Replacements in a minibinder against a DUF600 family protein

A loop proline of the target, a DUF600 family protein, lay against side chains from neighboring strands of a 75-residue minibinder and was the landmark of the site described here. All structures and all gains or losses in binding came from computation, and none was checked by experiment.

Target sequence: MHEKQEINFCLEQIFRITKALAPENNWSSIYIEGYIVGSITEVKSWYVLQNTETRIEFETFDLDYINEDTKNNNIGNFIEKLRELTYHPNKGAWYTISIEYTQNNKPLTAYNYSDIPAFEEPLPLAIYKKDLKLFPRPTEAIPSWLV

Starting binder sequence: MKEILDYPSEDYAFVFDFESGKLFLSVMGRVFVAKAREDGTVEVRSVSGAIEVTISREGKARVVNRAKDEVVYVN

Structure prediction before any mutation:
């Protein structure tokens, strides 16, 4: 019950950060793709302008913005917290989150538990194996690329 | 033998991979990669490769914008 409130808070903070850093105000959607293993996070973000279908990538890493509030302007912290709050013992912890924000609706979220996350620079498999100790899952739920 | 050393914290996290000699540093959803060169110089790059920092054993630092081929700092 209050975990749902914490999840919603994290999603709201991710939106606050990405909206503040989006280069245009006339967007219809913001899309986030977050990759995580252990405490390593990588975020990609896009916006779609009104009356278009084209996603335009933008950067959410901004040192001036981070320095205004280092605790609350770090998007990675909220992605990590979301992962902890959404851990499921039968599935484990996901490696990729996809989020769609619109101006008027609740965000749409999707989790990927099985595919290797698309970090730009691949991380060593050892961190994934250590992550399985922190976020255990049944043997049948372990991705084949980890075994 | 350890395969990796990792450090989780609230402000940043890193993973050092002993096999490749790479350090992965994660800050605010951005990953930077650092590796020591044969001469002991430490190179740190953003994942995109746009920003590179090198620090020699003597502490001389150089920051380069690789996208613009532009040196933005030396000490």
């Amino acid at each position: 019950m209050h975990e749902k409130q914490e999840i919603n808070f994290c999603l709201e903070q991710i939106f606050r950060i990405t909206k503040a850093l989006a280069p245009e105000n006339n967007w219809s959607s913001i899309y986030i793709e977050g990759y995580i293993v252990g405490s390593i996070t990588e975020v990609k973000s896009w916006y779609v302008l009104q009356n278009t279908e084209t996603r335009i990538e933008f950067e959410t890493f901004d040192l001036d913005y981070i320095n205004e509030d280092t605790k609350n302007n770090n998007i990675g912290n909220f992605i990590e917290k979301l992962r902890e709050l959404t851990y499921h013992p039968n599935k484990g912890a996901w490696y990729t989150i996809s989020i769609e924000y619109t101006q008027n609706n609740k965000p749409l979220t999707a989790y990927n538990y099985s595919d290797i996350p698309a970090f730009e620079e691949p991380l060593p498999l050892a961190i994934y194996k250590k992550d399985l100790k922190l976020f255990p899952r049944p043997t049948e739920a372990i991705p084949s690329w980890l075994v | 033998m350890k395969e990796i050393l990792d450090y989780p914290s609230e402000d940043y996290a890193f993973v050092f991979d002993f096999e490749s000699g790479k350090l992965f540093l994660s800050v605010m959803g951005r990953v930077f990669v650092a590796k020591a060169r044969e001469d002991g110089t430490v190179e740190v790059r953003s994942v995109s490769g746009a920003i590179e920092v090198t620090i020699s054993r003597e502490g001389k630092a150089r920051v380069v914008n690789r996208a613009k081929d532009e040196v933005v700092y030396v000490n």

That proline, Pro124, met binder Ile4, Asp17 and Phe24. Binder Ser26 and Gly29 hydrogen-bonded to a target strand spanning Ile40 to Val43, while binder Val27, Met28, Arg30 and Phe32 gathered around target Phe61. Each mutant was made from the best design so far, called the reference, and compared with it. Replaced residues always belonged to the binder.

Mutant 1 combined two loop replacements, Glu10 to Pro and Met28 to Ala, and its predicted affinity rose. Pro10 kept the backbone hydrogen bond to target Asn77 and added one to Asn74. Ala28 still met target Phe61, Ile66 and Asn74 but lost its backbone bond to Asn74. Binder Ser26 also lost a bond to target Thr41, and binder Val47 left target Glu120. Proline may have stiffened its loop usefully, though neither replacement was tested alone. Both entered the reference.

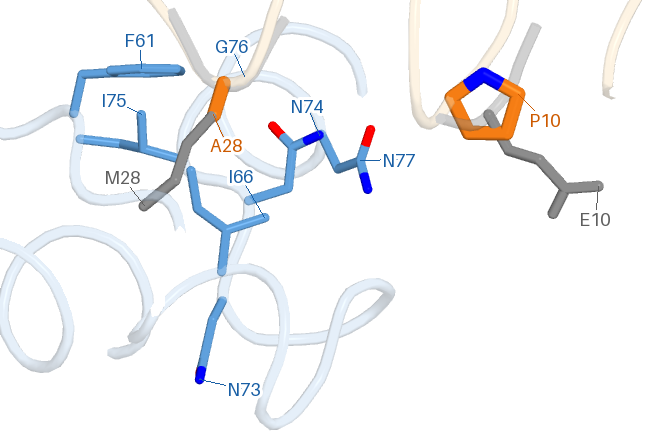
Met28 to Ala and Glu10 to Pro are shown near target Phe61, Ile66, Asn74 and Asn77, with old side chains gray, new ones orange and target residues blue. Each close-up shows one of several predicted models, with close polar atoms joined by dashes; the text goes by what most predictions agree on, which may be fewer bonds.

Mutant 2, with Phe24 to Ala and Gly29 to Asn, ranked far worse and could not be placed reliably on the target. Phe24, on the third strand, had covered target Glu121 through Pro124, and loop residue Gly29 had bonded backbone to backbone with target Val43. Alanine would remove most of that cover, and asparagine might crowd the close backbone approach.

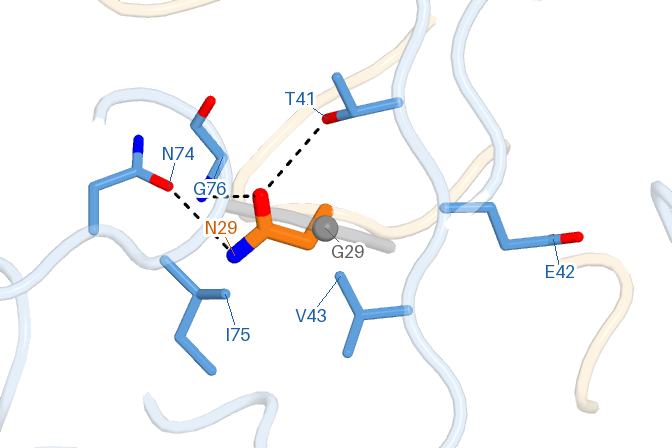
Gly29 to Asn is shown beside target Thr41, Glu42 and Val43.

Asp6 to Gln and Val27 to Arg left the predicted affinity of mutant 3 about unchanged, and neither was kept. On the first strand, neutral Gln6 gave up the salt bridge to target Lys130. On the third, Arg27 only brushed target Phe61 and its surroundings, where valine had made firm contact. Gains elsewhere, including a backbone bond from binder Ala28 to target Asn74, may have offset the losses.

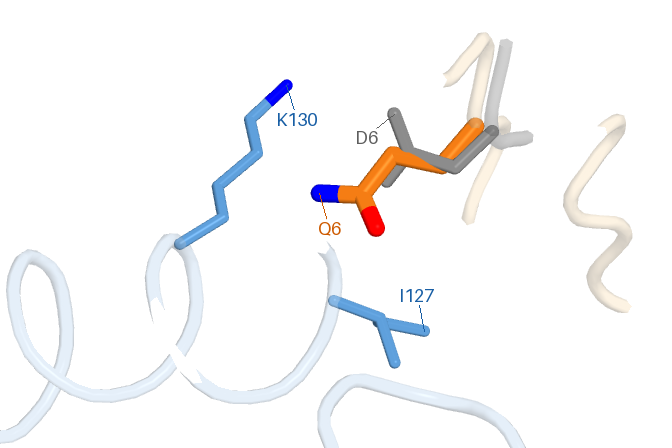
Asp6 to Gln is shown with target Ile127 and Lys130.

Mutant 4 carried Phe24 to Tyr and Val31 to Lys and was predicted to bind far more weakly. No dependable complex emerged. Tyrosine added a hydroxyl to the ring that had faced the target's Pro124 loop, and lysine replaced a compact fourth-strand residue resting on target Glu42. A positive charge beside that glutamate looked attractive on paper, but burying either new polar group may have been costly.

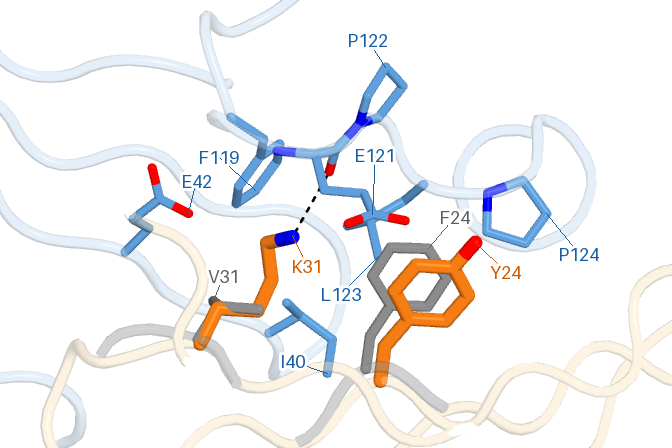
Phe24 to Tyr and Val31 to Lys are shown among target Ile40, Glu42 and Glu121 through Pro124.

With Asp17 to Pro and Phe32 to Val, mutant 5 ranked far worse, and its position on the target was uncertain. Asp17 had touched target Pro124 from the second strand, and Phe32 had met target Phe61 from the fourth. Proline lacks the amide hydrogen used in strand pairing and may have disturbed the sheet, while valine removed an aromatic partner for Phe61.

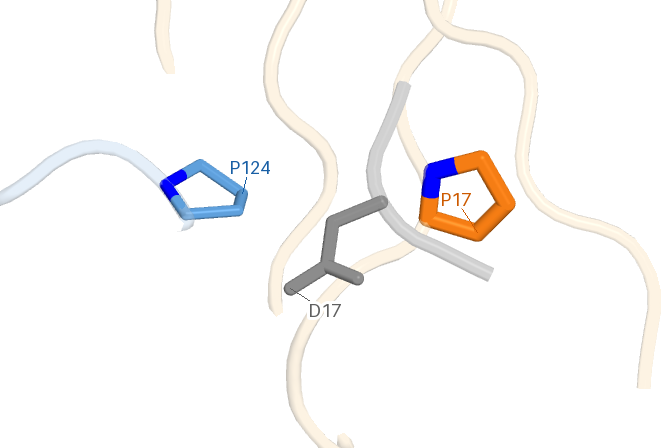
Asp17 to Pro is shown next to target Pro124.

Mutant 6 introduced Ile4 to Phe, Ala13 to Trp and Val15 to Met, and predicted affinity fell steeply. In the reference, these strand residues had fitted against the target, Ala13 at Ser39 and the other two around Pro124 and Ile127. All three grew larger, so overcrowding was a plausible cause, but there was no trustworthy model of the complex to confirm it.

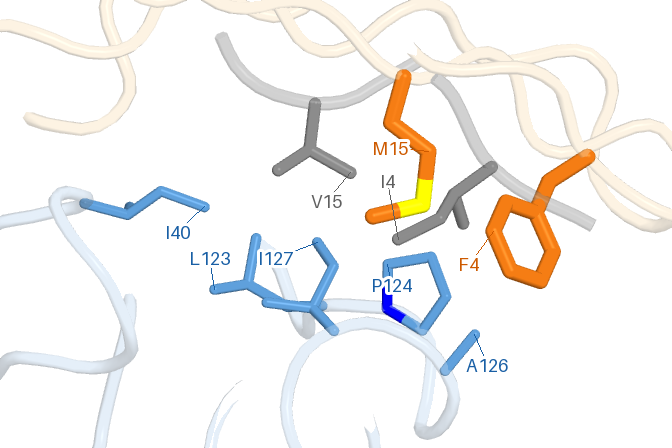
Val15 to Met and Ile4 to Phe are shown against target Ile40, Pro124, Ala126 and Ile127.

Gly29 to Met, Val31 to Tyr and Phe32 to Trp gave mutant 7, which ranked far worse and had no settled binding arrangement. The original residues had met target Val43, Glu42 and Phe61, respectively. Their combined extra bulk may have held the binder too far from the target strand for backbone hydrogen bonding.

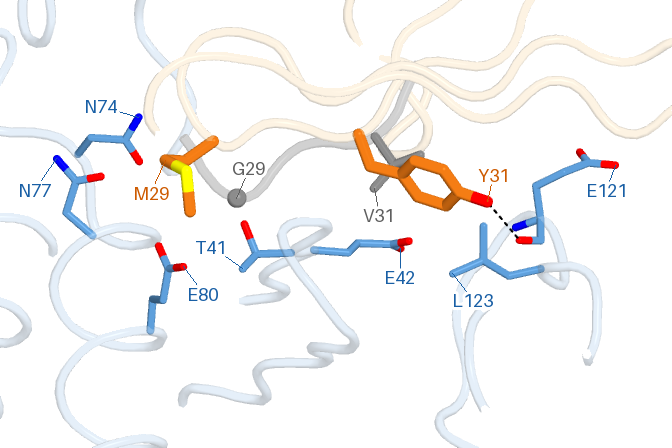
Val31 to Tyr and Gly29 to Met are shown near target Thr41, Glu42, Asn74 and Glu121.

Mutant 8 brought together Asp6 to Tyr, Val15 to Met and Val31 to Gln, and was predicted to bind much more weakly. It removed the charge paired with target Lys130, along with the valines facing target Ile40 and Glu42. Valine favors strands and fills shallow spaces, which longer, flexible residues may have done less well. The new contacts could not be modelled reliably.

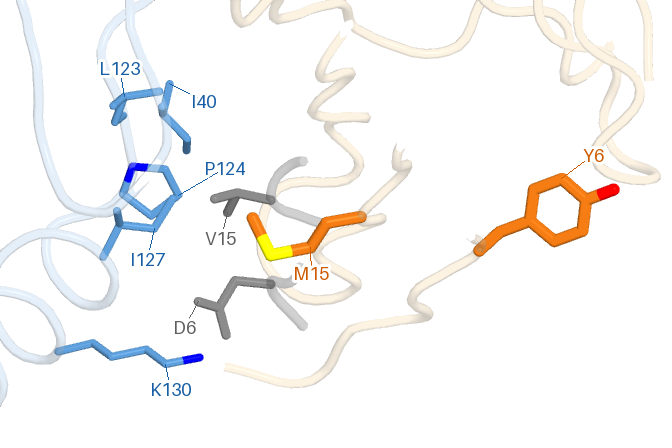
Val15 to Met and Asp6 to Tyr are shown with target Ile40, Pro124, Ile127 and Lys130.

Mutant 9, with Ile4 to Val and Ser46 to Phe, ranked about level with the reference and was not adopted. The shorter Val4 held target Pro124 and Ala126 but no longer reached Ile127. In a loop, Phe46 lay against target Phe61 and Leu63, where serine had only grazed Leu63. Hydrophobic contact gained at one site may have balanced that lost at the other.

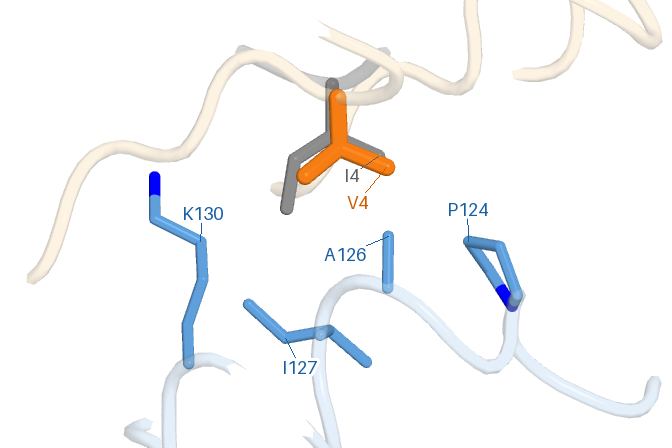
Ile4 to Val is shown beside target Pro124, Ala126, Ile127 and Lys130.

In mutant 10, Asp6 to Tyr was paired with Phe24 to Glu, and predicted affinity fell sharply. No credible complex was obtained. Besides the loss of the salt bridge to target Lys130, a carboxylate replaced the ring covering target Pro122, Leu123 and Pro124. That nonpolar surface, with acidic Glu121 alongside, would probably be a poor home for a negative charge.

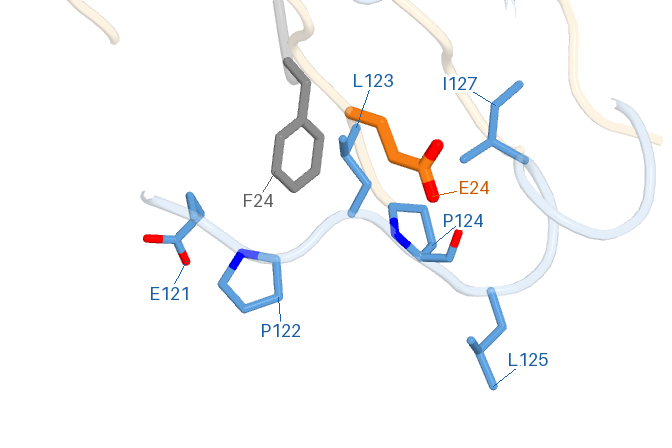
Phe24 to Glu is shown overlaid on the reference pose, beside target Glu121 through Leu125 and Ile127.

Mutant 11 contained Asp17 to Ile, Val31 to His and Ser48 to Leu, and it ranked far worse. Asp17 and Val31 had rested on target Pro124 and Glu42, while loop residue Ser48 had scarcely reached target Leu63. With the mutant's placement unresolved, the contacts did not reveal which replacement mattered.

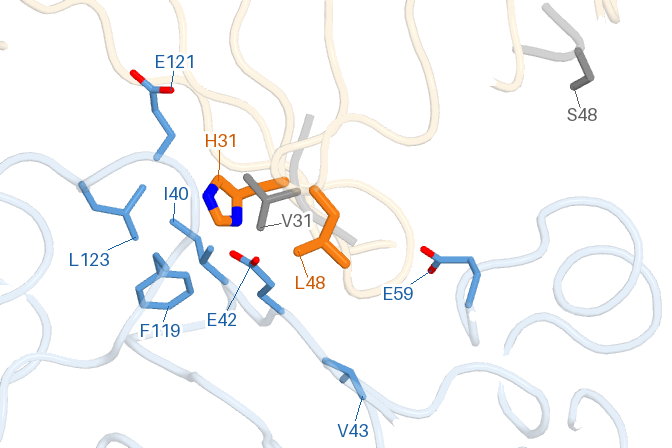
Val31 to His and Ser48 to Leu are shown with target Ile40, Glu42, Glu59 and Glu121.

Phe24 to Trp and Val71 to Ile made little difference to predicted affinity in mutant 12, so the reference stood. Trp24 covered target Glu121 through Pro124 as phenylalanine had and added a hydrogen bond to the Glu121 backbone. Position 71, on the eighth strand, had no lasting target contact with either residue. The target loop apparently accepted a larger ring, although the extra bond brought no evident benefit.

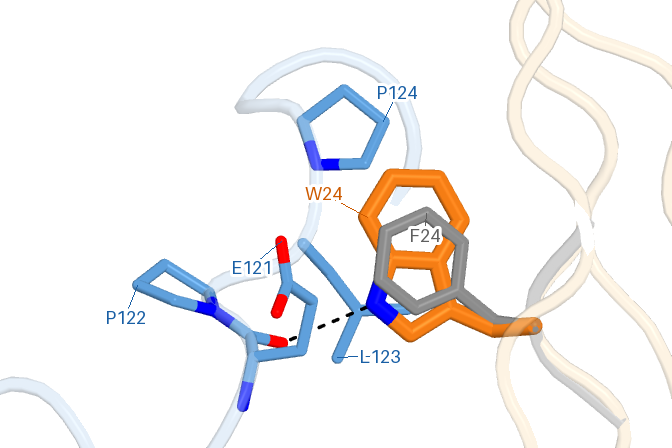
Phe24 to Trp is shown against target Glu121, Pro122, Leu123 and Pro124.

Mutant 13 combined Asp17 to Lys, Ser26 to Phe and Lys68 to Glu, and was predicted to bind far more weakly, with no well-defined complex. Ser26, on the third strand, had nestled against target Ile40 and bonded to the Thr41 backbone. Phenylalanine lacks the hydroxyl and may not have fitted there. Lys17 also altered a neighbor of target Pro124, whereas loop residue Lys68 had made no stable contact.

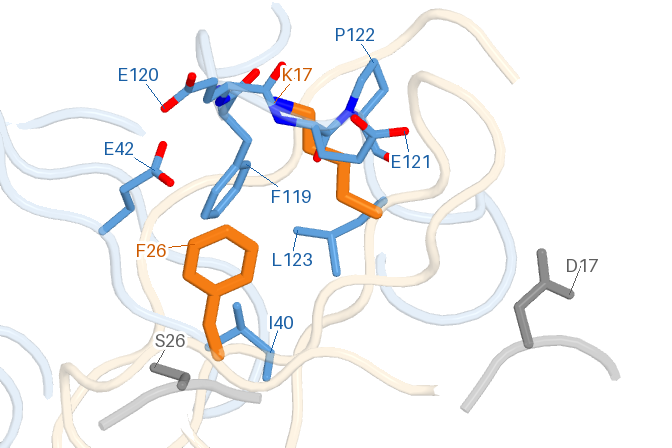
Ser26 to Phe and Asp17 to Lys are shown overlaid on the reference pose, near target Ile40, Glu42 and Phe119 through Leu123.

Mutant 14 carried Val27 to Ile and Lys68 to Arg, and it ranked about the same. Ile27 met target Phe61 just as valine had, and position 68 stayed out of regular contact. Both replacements preserved the chemistry of their sites, and neither was carried forward.

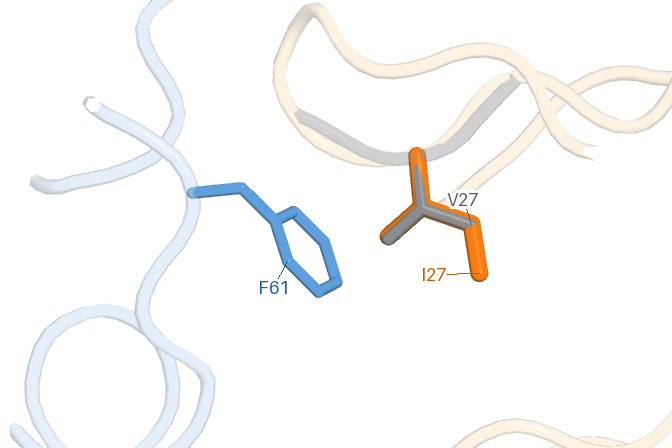
Val27 to Ile is shown next to target Phe61.

With Glu43 to Ser and Ala50 to Leu, mutant 15 was predicted to bind far more tightly. Ala50 had only skimmed target Leu63, but Leu50 lay against target Ile66 and made a backbone hydrogen bond to Asp64. In the same binder loop, Ser46 and Ser48 also bonded to target Asp64, while binder Val27 and Ala28 eased away from target Phe61 and binder Pro10 lost its bond to target Asn74. The network around Asp64 probably explained the gain. Ser43, on the fifth strand, made no persistent contact, but removing a negative charge may have helped against an acidic target surface. Both replacements entered the reference.

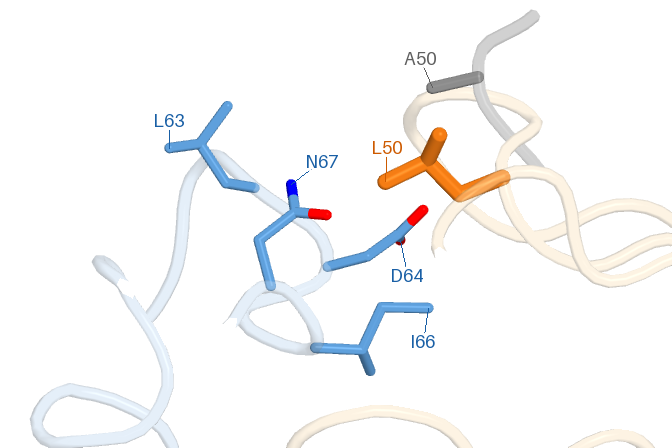
Ala50 to Leu is shown with target Leu63, Asp64, Ile66 and Asn67.

Mutant 16, with Ser26 to Gln, Ala28 to Gly and Gly29 to Asn, ranked far worse. Gln26 still touched target Ile40 but lost the bond to the Thr41 backbone, and binder Leu50 came away from target Ile66. Asn29 kept the backbone bond to target Val43 and gained contact with Val43 and Phe61, so asparagine could be accommodated here. The lost contacts, or a floppier loop with the lightly touching Gly28, were likelier causes.

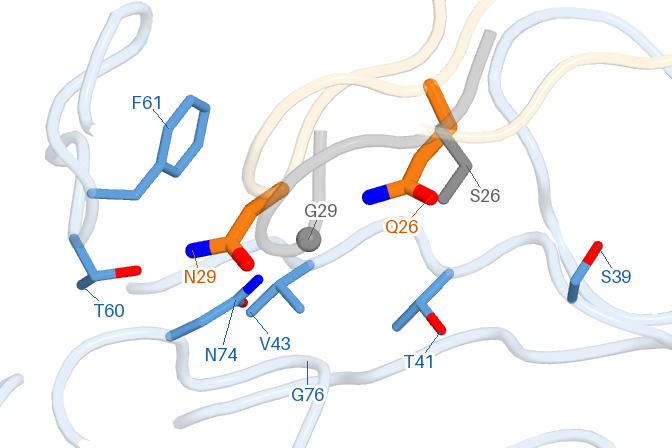
Gly29 to Asn and Ser26 to Gln are shown near target Ser39, Thr41, Val43 and Phe61.

Asp6 to Tyr, Pro8 to Ala and Val47 to Ala made up mutant 17, whose predicted affinity rose. Tyr6 traded the salt bridge with target Lys130 for a hydrogen bond to the Ser39 backbone while staying against Ile127, and binder Ile4 picked up contact with Lys130. Ala8, like proline, only grazed target Ser39 but may have suited the first strand better. Loop residue Ala47 gave up valine's contacts with target Phe61 and Leu63 and its backbone bond to Asp64. All three were kept, with no separate credit assignable. The result suggested that the accompanying replacements had caused the falls in mutants 8 and 10, although the reference had since changed.

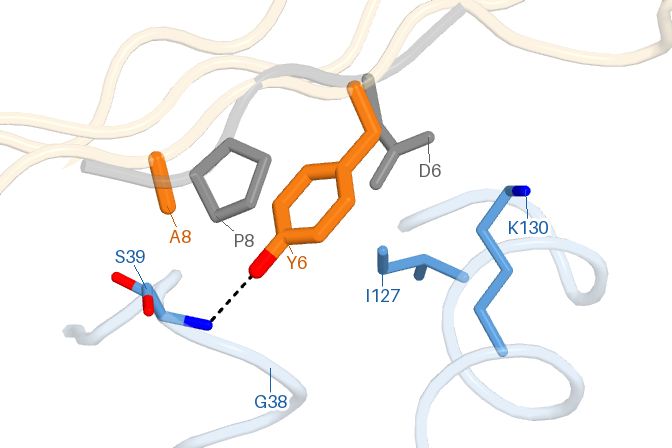
Asp6 to Tyr and Pro8 to Ala are shown with target Gly38, Ser39, Ile127 and Lys130.

Mutant 18 paired Val31 to Pro with Thr41 to Ser and ranked worse. Pro31 still rested on target Glu42, and binder position 41, in a loop, had no regular contact before or after. Binder Ser48 lost some contact with target Asp64. These small shifts explained little, though proline may have strained the fourth strand.

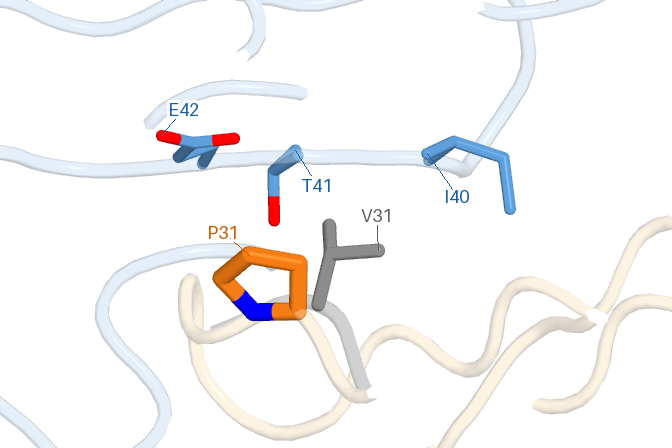
Val31 to Pro is shown beside target Ile40, Thr41 and Glu42.

Glu3 to Pro and Tyr6 to Glu left mutant 19 with about the same predicted affinity, and the reference was retained. Pro3, in the opening loop, kept the contact with target Ala126. Glu6 restored a salt bridge to target Lys130 but gave up Ser39 and Ile127. Elsewhere, binder Pro10 regained its bond to target Asn74 and binder Ser46 lost its bond to target Asp64. Position 6 appeared to have alternative ways of engaging the target.

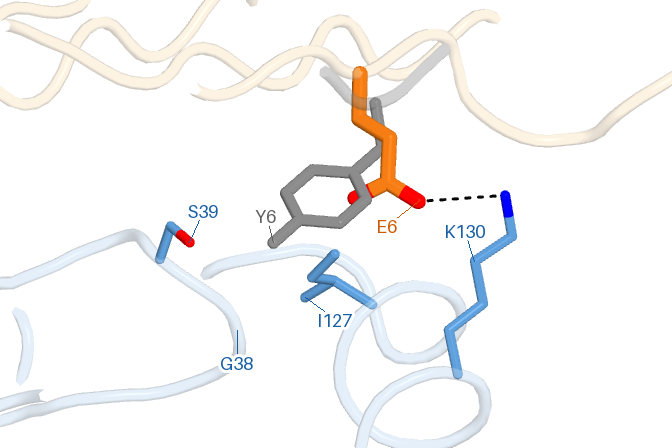
Tyr6 to Glu is shown with target Gly38, Ser39, Ile127 and Lys130.

The best design overall was mutant 17, which ranked far better than the start and had a confidently modelled interface. It carried Asp6 to Tyr, Pro8 to Ala, Glu10 to Pro, Met28 to Ala, Glu43 to Ser, Val47 to Ala and Ala50 to Leu.

Final binder sequence: MKEILYYASPDYAFVFDFESGKLFLSVAGRVFVAKAREDGTVSVRSASGLIEVTISREGKARVVNRAKDEVVYVN

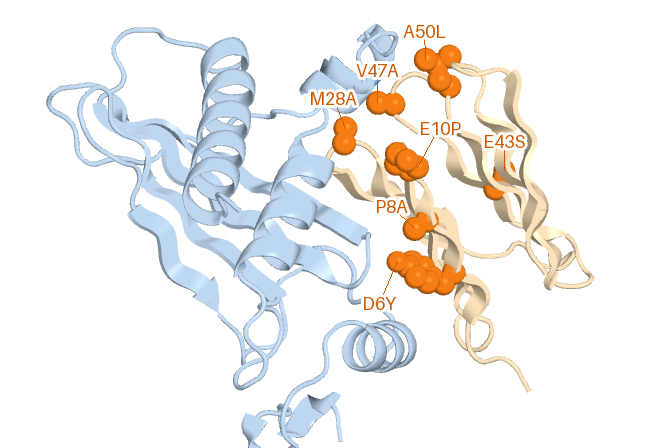
The whole final complex is shown with the target pale blue, the binder pale orange and side chains that differ from the start as orange spheres.

The predictions favored a binder sheet with a closely fitted nonpolar face over target Ile40, Leu123, Pro124 and Ile127. On the binder, this meant a branched aliphatic residue at position 4, valine at 15, and phenylalanine or tryptophan at 24, with Lys22 pairing with target Glu121 at the edge. Along the target strand, the favored designs kept a small hydrogen-bonding Ser26, a backbone bond from Gly29 and a compact Val31. Binder positions 6 and 27 tolerated more variety.

The largest predicted gain came with Ser43 and Leu50 together, as binder Ser46 and Ser48 formed hydrogen bonds to target Asp64. Those serine bonds persisted in the final model, whereas Leu50 was no longer among its steady contacts. Although drawn from combined replacements, the predictions argued against alanine, glutamate or tyrosine at binder position 24, added bulk at 13, 15 and 26, any of the tested departures from Asp17, Gly29, Val31 or Phe32, and new prolines within the contacting strands.